Interviewer: The target is large ribosomal subunit protein uL22: MIKKSEMTKKAIAHGKYIRGSASKVRRVLDQIRGKSYRDALIMLEFMPYRSTDPITKVLRSAVANAEHNLGMEPSSLVISSASADNGPVMKRFRPRAQGRAFSIKKQTCHISISVESAPNQTNTEAQN

The starting binder is a nanobody: QVQLQESGGGLVQPGGSLRLSCAASGSVDIIYIMGWYRQAPGKQREQVATILRDGIIRYADSVKGRFTISRDNAKNTVYLQMNSLKPEDTAVYYCNAGYFDSSFRLERSWGQGTQVTVSS

The two are predicted to dock like this:
């Protein structure tokens, strides 16, 4: 049995303090995890959810990192991990005119997306 | 570099029908996403219907069962058949196309919009 190499290079990007619910974001991330970059972009553009915009931006940043730093082709990339964590709840309270400006709690989340080029399917000599 | 030309808008009574068309032109190999969005006065632009090159379709809940989207990939043209029109369907309808540029970025082009007015 030939074991798959664990020397896969990955590129990651983060989006911090993204306005929105982490649980809603996770549902979208579950849909794109494991997909190619092209298919993920098409799926995110297809979805009618507001949370797709920040996800798309983080995904594009991860791909740009892979292309720029690792020399990877965007057409070969797959999403290897995608996660969201709860961020701080942002409260804005400005009690001057009262009633409108201070009643809002803003949930935030942090998004992390990793992409990798699939290793060569016959790359068995890269074992340590 | 994709130009979109919409047609088919107009004034129609409630319960009536209209068919919108949008032809894409310009130097692009494949248009993966085509669709229709609308914007009523004072409201945000909203997705109405989207169709992928492989035929997968999504409708807004407010138009399901009344609107039908289709596309002709050879002509790079998308159609929206609007039946059982209601006054709340009154809006400017925008065609949209999604395609990948030479940097593998998903680009979106928008038409200028066509007015649909549903009133007695």
């Amino acid at each position: 049995m030939i074991k798959k190499s664990e020397m896969t290079k990955k590129a990651i990007a983060h989006g911090k303090y993204i306005r929105g619910s982490a649980s809603k974001v996770r549902r979208v991330l579950d849909q794109i995890r494991g997909k190619s970059y092209r298919d993920a972009l098409i799926m995110l553009e297809f979805m009618p959810y507001r949370s797709t915009d920040p996800i798309t931006k983080v995904l594009r940043s991860a791909v740009a990192n892979a292309e720029h730093n690792l020399g990877m082709e965007p057409s070969s990339l797959v999403i290897s991990s995608a996660s969201a964590d709860n961020g701080p709840v942002m409260k804005r309270f400005r009690p001057r005119a009262q009633g409108r400006a201070f009643s809002i709690k803003k949930q935030t989340c942090h998004i992390s997306i990793s992409v990798e080029s699939a290793p060569n399917q016959t790359n068995t000599e890269a074992q340590n | 570099q994709v130009q979109l030309q919409e047609s088919g808008g107009g004034l129609v009574q409630p319960g009536g029908s209209l068919r919108l068309s949008c032809a894409a032109s310009g130097s692009v190999d494949i248009i993966y996403i085509m669709g229709w969005y609308r914007q009523a006065p004072g409201k945000q632009r909203e997705q109405v219907a989207t169709i992928l090159r492989d035929g997968i379709i999504r409708y807004a809940d407010s138009v399901k069962g009344r609107f039908t989207i289709s596309r002709d990939n050879a002509k790079n043209t998308v159609y929206l058949q609007m039946n059982s029109l209601k006054p709340e369907d009154t809006a400017v309808y925008y065609c949209n196309a999604g395609y990948f540029d030479s940097s593998f970025r998903l680009e979106r082009s928008w038409g200028q919009g066509t007015q649909v007015t549903v009133s007695s």

How does it sit?

Designer: Mostly against a helical patch. Numbering each chain sequentially, not by an antibody scheme, binder Y32 and I33 in CDR1 cover target R38, I42 and E45. In CDR2, binder T50, L52, I56 and R58 gather around target F46. In CDR3, binder F100 and F104 flank target R38, while binder L106 and R108 meet target E45. All structures and binding effects here are computed by a model, not measured.

Interviewer: What happens with I56P and R58K in CDR2, plus R105Y in CDR3?

Designer: Predicted affinity decreases, and the candidate has no reliable placement. In the parent, binder I56 rests on target F46, while binder R58 hydrogen-bonds to that residue's backbone and touches target P48. Proline and lysine may disturb this arrangement, outweighing any relief from removing the positive charge near target R60.

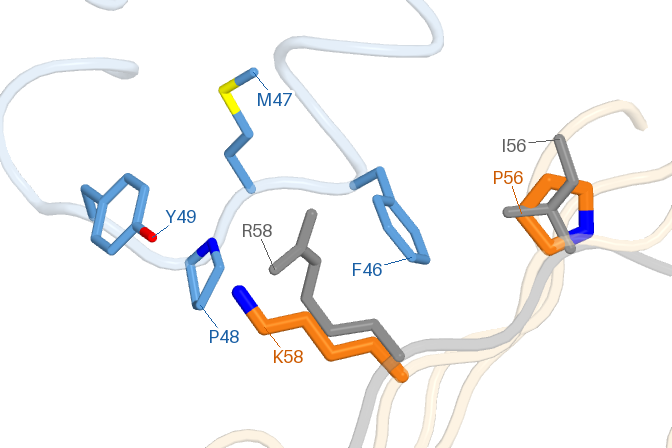
Binder changes R58K and I56P near target F46 and P48, with old side chains gray, new ones orange and target residues blue. In every panel, a dashed line is a polar contact in that particular model; a bond that most other predictions lack is treated as absent in the text.

Interviewer: And I33H alone, in CDR1?

Designer: Computed binding goes down. The isoleucine lies against target I42 and E45, and with histidine the model cannot settle on a complex. A flat, polar ring probably suits that spot less than a branched hydrocarbon does.

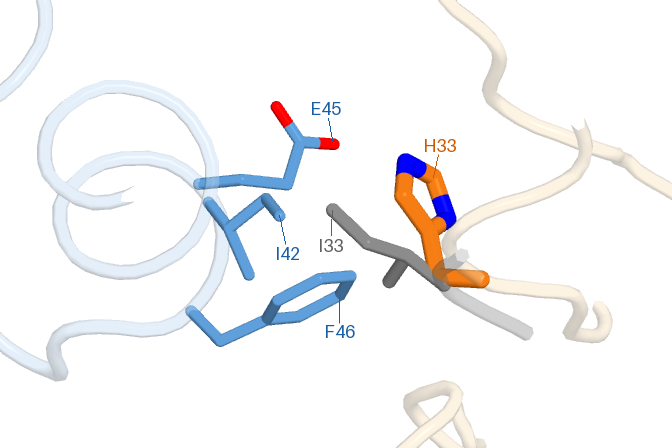
Binder change I33H beside target I42, E45 and F46.

Interviewer: How about Y32R, T50E, R105F and L106F, across all three loops?

Designer: The predicted effect is negative, and the docking becomes uncertain. Binder Y32 hydrogen-bonds to target R38 in the parent, so arginine there could bring repulsion. Glutamate at binder position 50 would also put a charge against target F46. Neither explanation is isolated from the other changes.

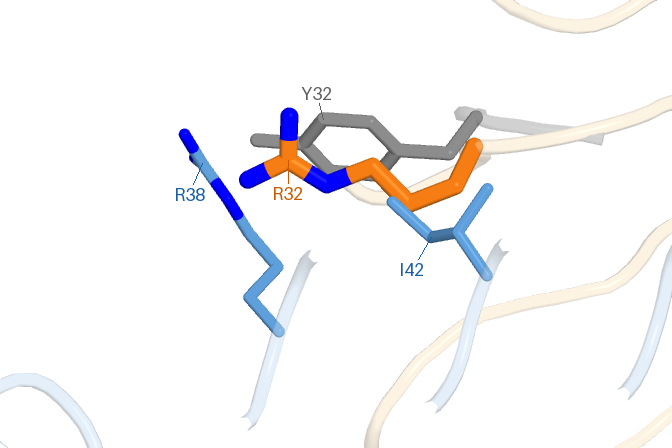
Binder change Y32R, laid onto the parent's pose, with target R38 and I42.

Interviewer: What does I56L do in CDR2?

Designer: Predicted affinity increases greatly, and this candidate becomes the parent. Both isoleucine and leucine touch target F46, so the contacts alone don't explain the gain. Leucine branches one carbon farther from the backbone, which may let it fit the aromatic ring more comfortably.

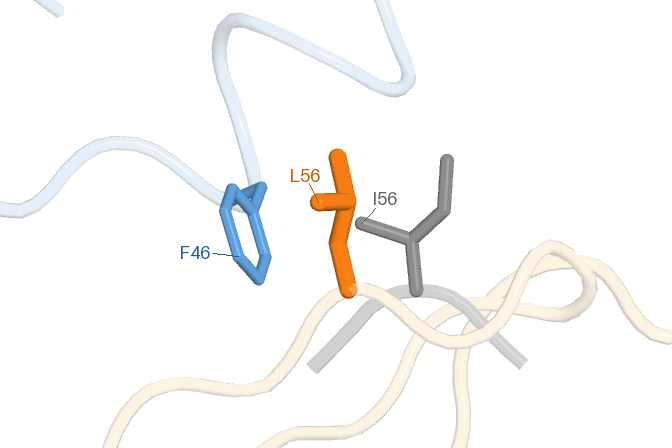
Binder change I56L next to target F46.

Interviewer: What about F100Y in CDR3?

Designer: Predicted affinity is much lower. The phenylalanine nestles among target R38, L41 and I42, whereas the tyrosine candidate has no dependable pose. Only a hydroxyl is added, so I infer that this largely nonpolar site lacks either room or a hydrogen-bond partner for it.

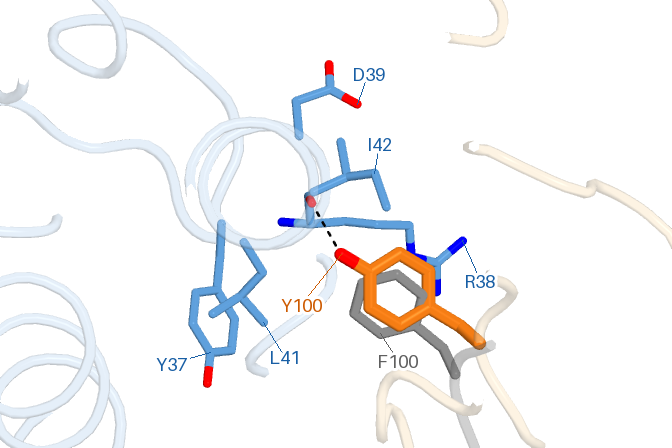
Binder change F100Y among target Y37, R38, D39, L41 and I42.

Interviewer: Take I57M and R58Q in CDR2, with F104E in CDR3.

Designer: That candidate underperforms in silico. Binder E104 gains a salt bridge to target R38 but gives up the phenylalanine's contacts with target Y37 and P74. Binder Q58 still touches target F46, without the backbone hydrogen bond or the contact with target P48. Binder position 57 only grazes the target either way. The new charge pair apparently cannot make up for the losses.

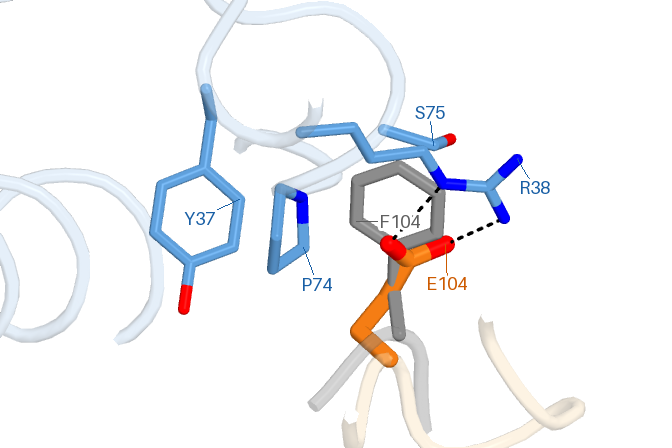
Binder change F104E with target Y37, R38, P74 and S75.

Interviewer: What comes of I33H, L52I, R58V and R108T?

Designer: Computed binding goes down sharply, leaving no trustworthy pose. I33H is already unfavorable alone. In addition, threonine cannot reproduce the salt bridge from binder R108 to target E45, and the CDR2 changes alter side chains resting on target F46. Any of these could contribute.

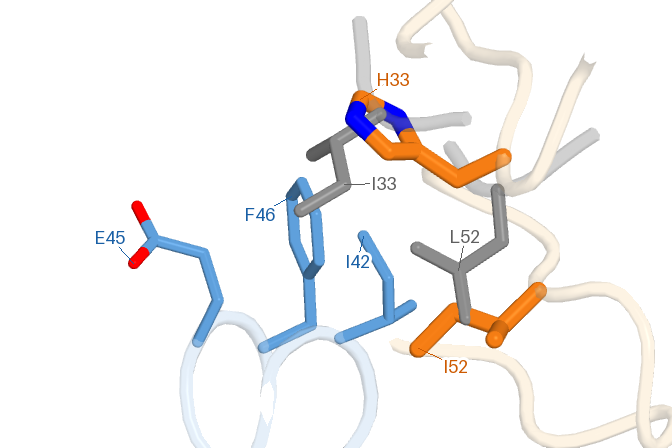
Binder changes L52I and I33H near target I42, E45 and F46.

Interviewer: And T50W and L56T in CDR2, with F100D and L106H in CDR3?

Designer: The predicted effect is strongly negative, and the binder's position is unresolved. In the parent, binder L56, F100 and L106 offer nonpolar surfaces to target residues including L41, I42 and F46. Polar replacements probably match these poorly, and tryptophan may crowd the place where the small threonine meets target F46.

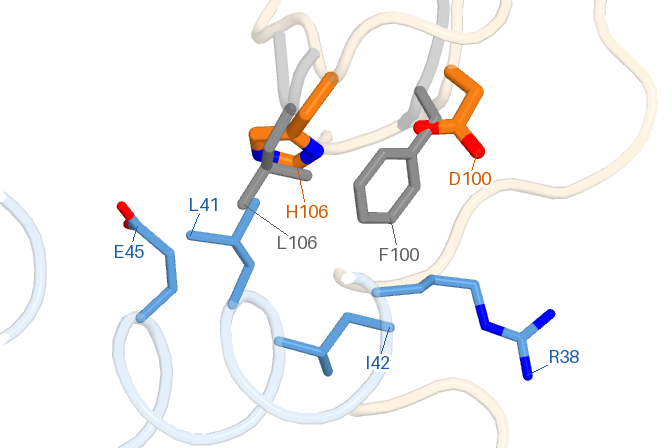
Binder changes L106H and F100D, laid onto the parent's pose, with target R38, L41, I42 and E45.

Interviewer: How do Y32E, I57W and F100Q fare?

Designer: Predicted affinity is lower, despite new polar contacts. Binder E32 forms a salt bridge with target R38, and binder Q100 hydrogen-bonds to that arginine's side chain and backbone. However, position 100 loses target L41, binder L52 loses target I42, and binder W57 hardly reaches the target. The lost nonpolar packing may matter more than the added bonds, since polar groups must shed water to pair up.

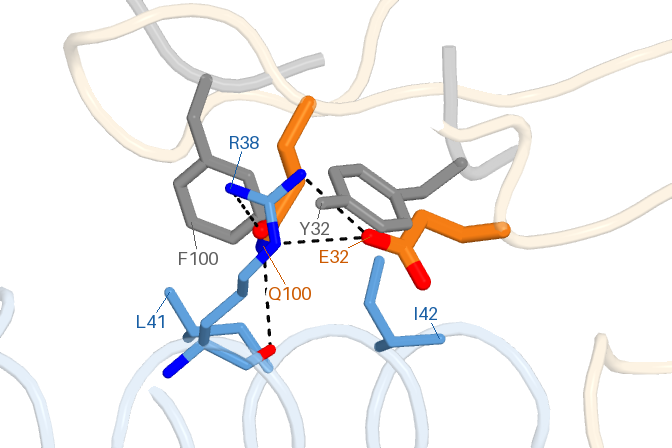
Binder changes F100Q and Y32E beside target R38, L41 and I42.

Interviewer: What about Y32D, R53Y and F100I, one in each loop?

Designer: This candidate outperforms the parent in silico, and all three changes carry forward. Binder D32 makes a salt bridge to target R38 while still touching target I42. Binder I100 keeps the contacts with target R38, L41 and I42, and binder position 53 has no lasting contact before or after. Binder F104 also gains target L41 and a backbone hydrogen bond to target R60. Pairing the charge while preserving the packing plausibly helps, though no single change can take the credit.

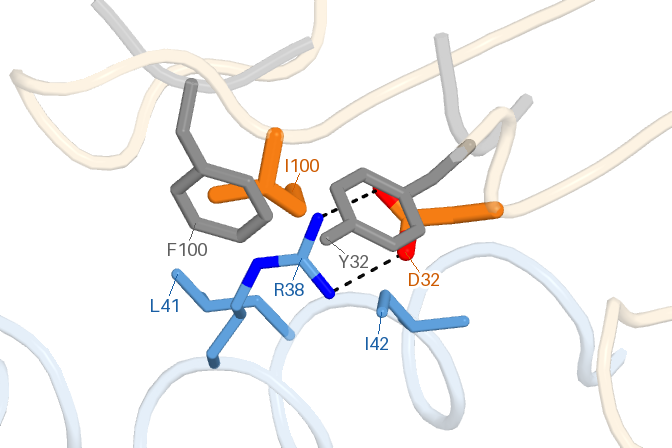
Binder changes F100I and Y32D beside target R38, L41 and I42.

Interviewer: What does D32W do in CDR1?

Designer: Predicted affinity decreases steeply, and no convincing complex emerges. Tryptophan cannot supply the aspartate's salt bridge to target R38. Since the starting design docks with tyrosine here, lost charge may be only part of it, with the larger ring system also fitting badly beside target I42.

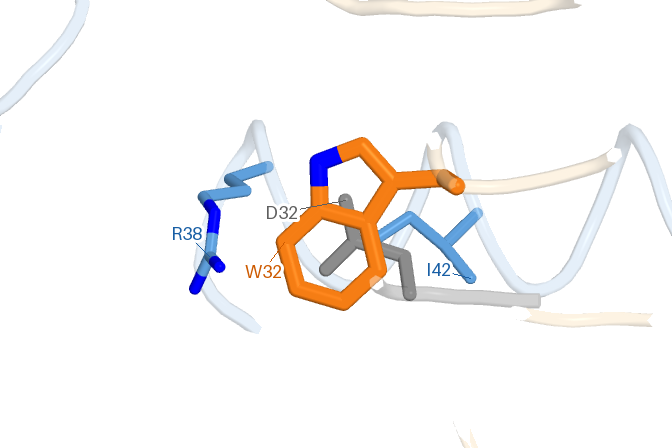
Binder change D32W with target R38 and I42.

Interviewer: Consider T50L and L52R in CDR2, with F104G in CDR3.

Designer: Computed binding goes far down, with no pose firm enough to interpret. Glycine removes a ring that spans target Y37, R38, L41, P74 and S75. Arginine brings charge to where binder L52 meets target I42 and F46, and T50L adds bulk nearby. Both ends of the interface may suffer.

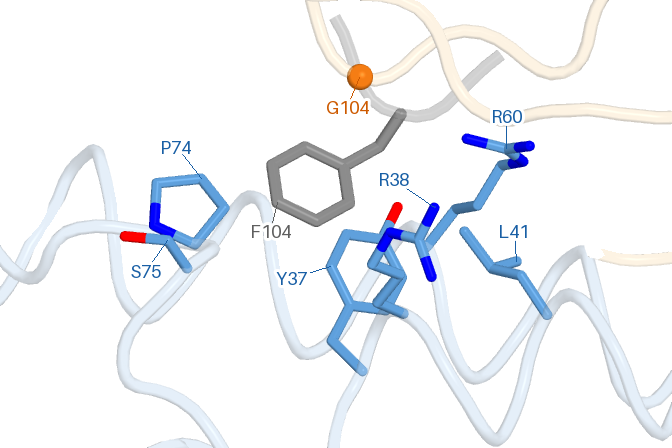
Binder change F104G, laid onto the parent's pose, with target Y37, R38, L41, R60, P74 and S75.

Interviewer: And a tyrosine in each loop, I30Y, R58Y and I100Y?

Designer: The candidate underperforms badly in silico and cannot be placed with confidence. In the parent, binder I30 has no regular partner, while binder R58 hydrogen-bonds to the backbone of target F46. Tyrosine at binder position 100 is a reasonable suspect, given its effect alone, but this combination doesn't single it out.

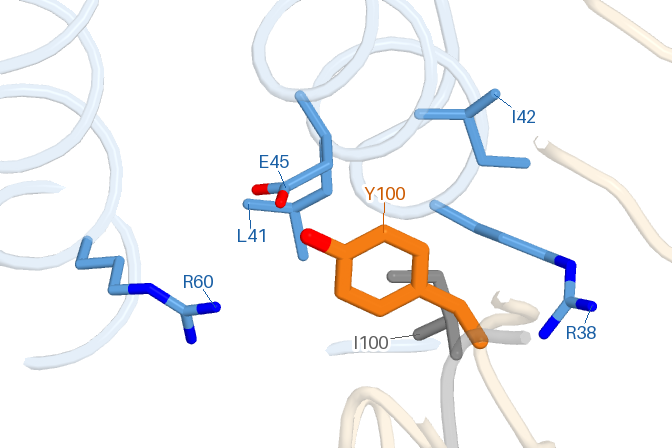
Binder change I100Y among target R38, L41, I42, E45 and R60.

Interviewer: What follows from Y53L, L56M and R58Y in CDR2, plus R105E in CDR3?

Designer: Predicted affinity decreases. Binder M56 touches target M43 and F46, as leucine does in this parent, and binder position 53 stays out of contact. Binder E105 removes a like-charge pairing with target R60 but scarcely reaches it. Binder Y58 keeps target F46 yet loses the backbone hydrogen bond and target P48, which may be the cost.

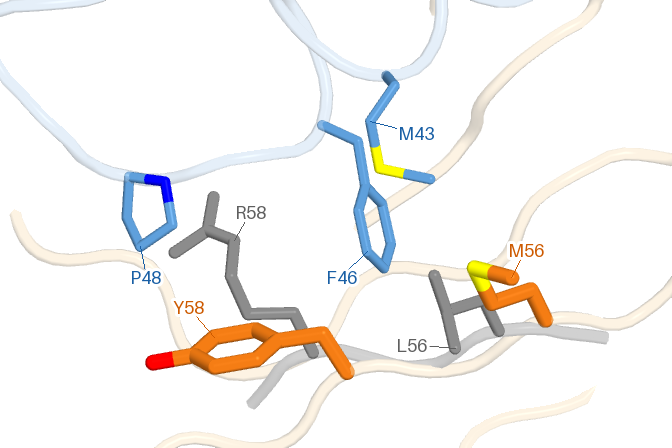
Binder changes R58Y and L56M near target M43, F46 and P48.

Interviewer: How about D54S alone, in CDR2?

Designer: Predicted affinity is essentially unchanged, so the parent stays. Neither side chain has a persistent contact with the target. Binder R105 no longer sits close to target R60, but that brings no evident benefit.

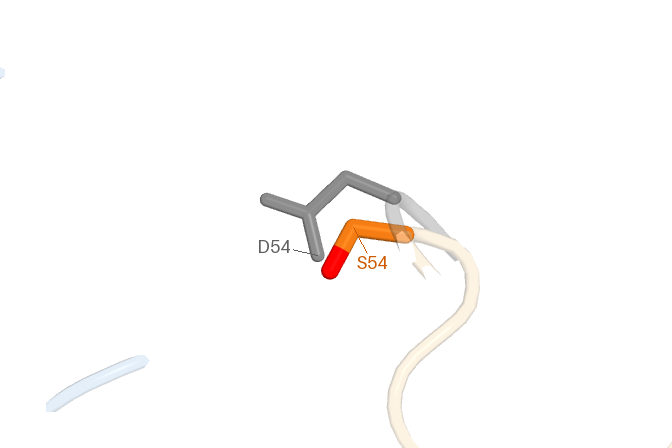
Binder change D54S, with no target residue close enough to draw.

Interviewer: What happens with F104S in CDR3?

Designer: The predicted effect is strongly negative. Serine still touches target Y37 and P74, but loses target R38, L41 and S75, along with the hydrogen bond from the binder backbone to target R60. As a lone change, it suggests that the large ring anchors this part of the loop.

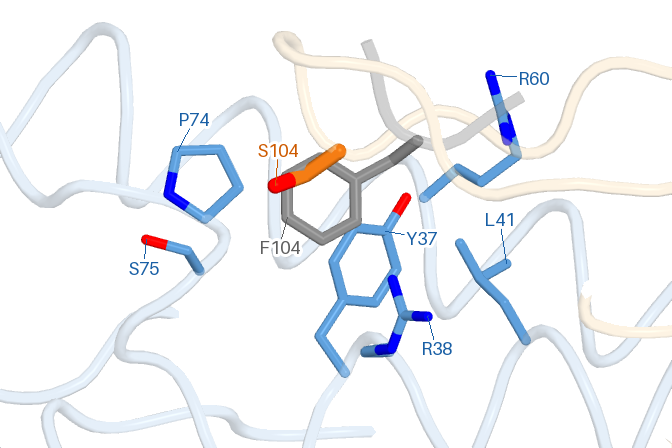
Binder change F104S with target Y37, R38, L41, R60, P74 and S75.

Interviewer: And D54S together with G98A, Y99W and E107L in CDR3?

Designer: Computed binding goes up, making this the parent. None of these positions contacts the target steadily, before or after. Elsewhere, the backbone of binder I100 gains a hydrogen bond to target R38, binder L52 loses target I42, and binder R105 is no longer near target R60. Since D54S alone is neutral, the CDR3 changes may help by shaping the loop, but the contacts don't establish that.

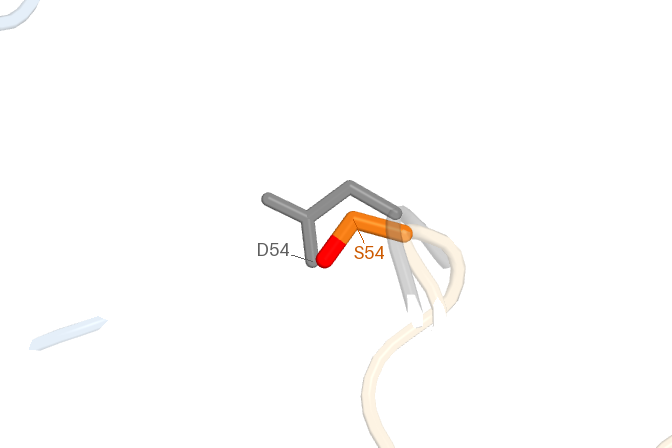
Binder change D54S in this candidate, with no target residue near enough to show.

Interviewer: Which design is best overall?

Designer: That one, carrying Y32D, R53Y, D54S, I56L, G98A, Y99W, F100I and E107L. Its predicted affinity is far higher than the starting design's, and its interface is modelled with confidence.

Its sequence is: QVQLQESGGGLVQPGGSLRLSCAASGSVDIIDIMGWYRQAPGKQREQVATILYSGLIRYADSVKGRFTISRDNAKNTVYLQMNSLKPEDTAVYYCNAAWIDSSFRLLRSWGQGTQVTVSS

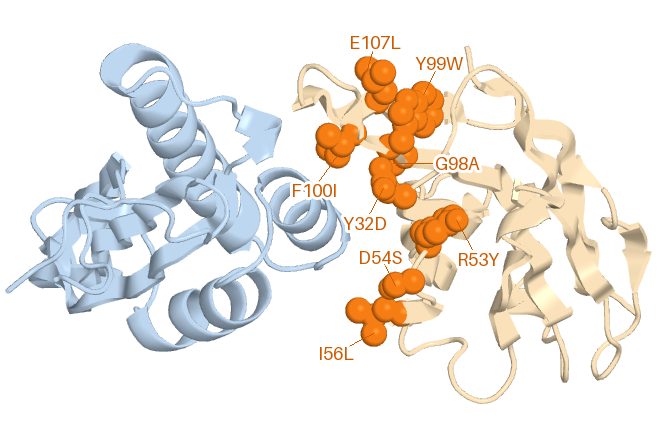
The whole final complex, with the target pale blue, the binder pale orange and side chains that differ from the start as orange spheres.

Interviewer: So what does this target want from a binder?

Designer: The predictions favor closely fitted nonpolar side chains, supported by complementary charges. Around target F46, they favor leucine at binder position 56, with binder T50, L52 and R58 retained. Over target L41 and I42, they favor isoleucine or phenylalanine at binder position 100, with binder I33 and L106 covering neighboring target E45. Binder position 104 does best with its phenylalanine reaching toward target Y37 and P74. The best design also pairs binder D32 with target R38, and binder R108 with target E45.

On the binder, the predictions argue against histidine at 33, tryptophan at 32, tyrosine at 100 and a small residue at 104. Less directly, the combined changes suggest avoiding any trade of nonpolar packing for extra salt bridges or hydrogen bonds.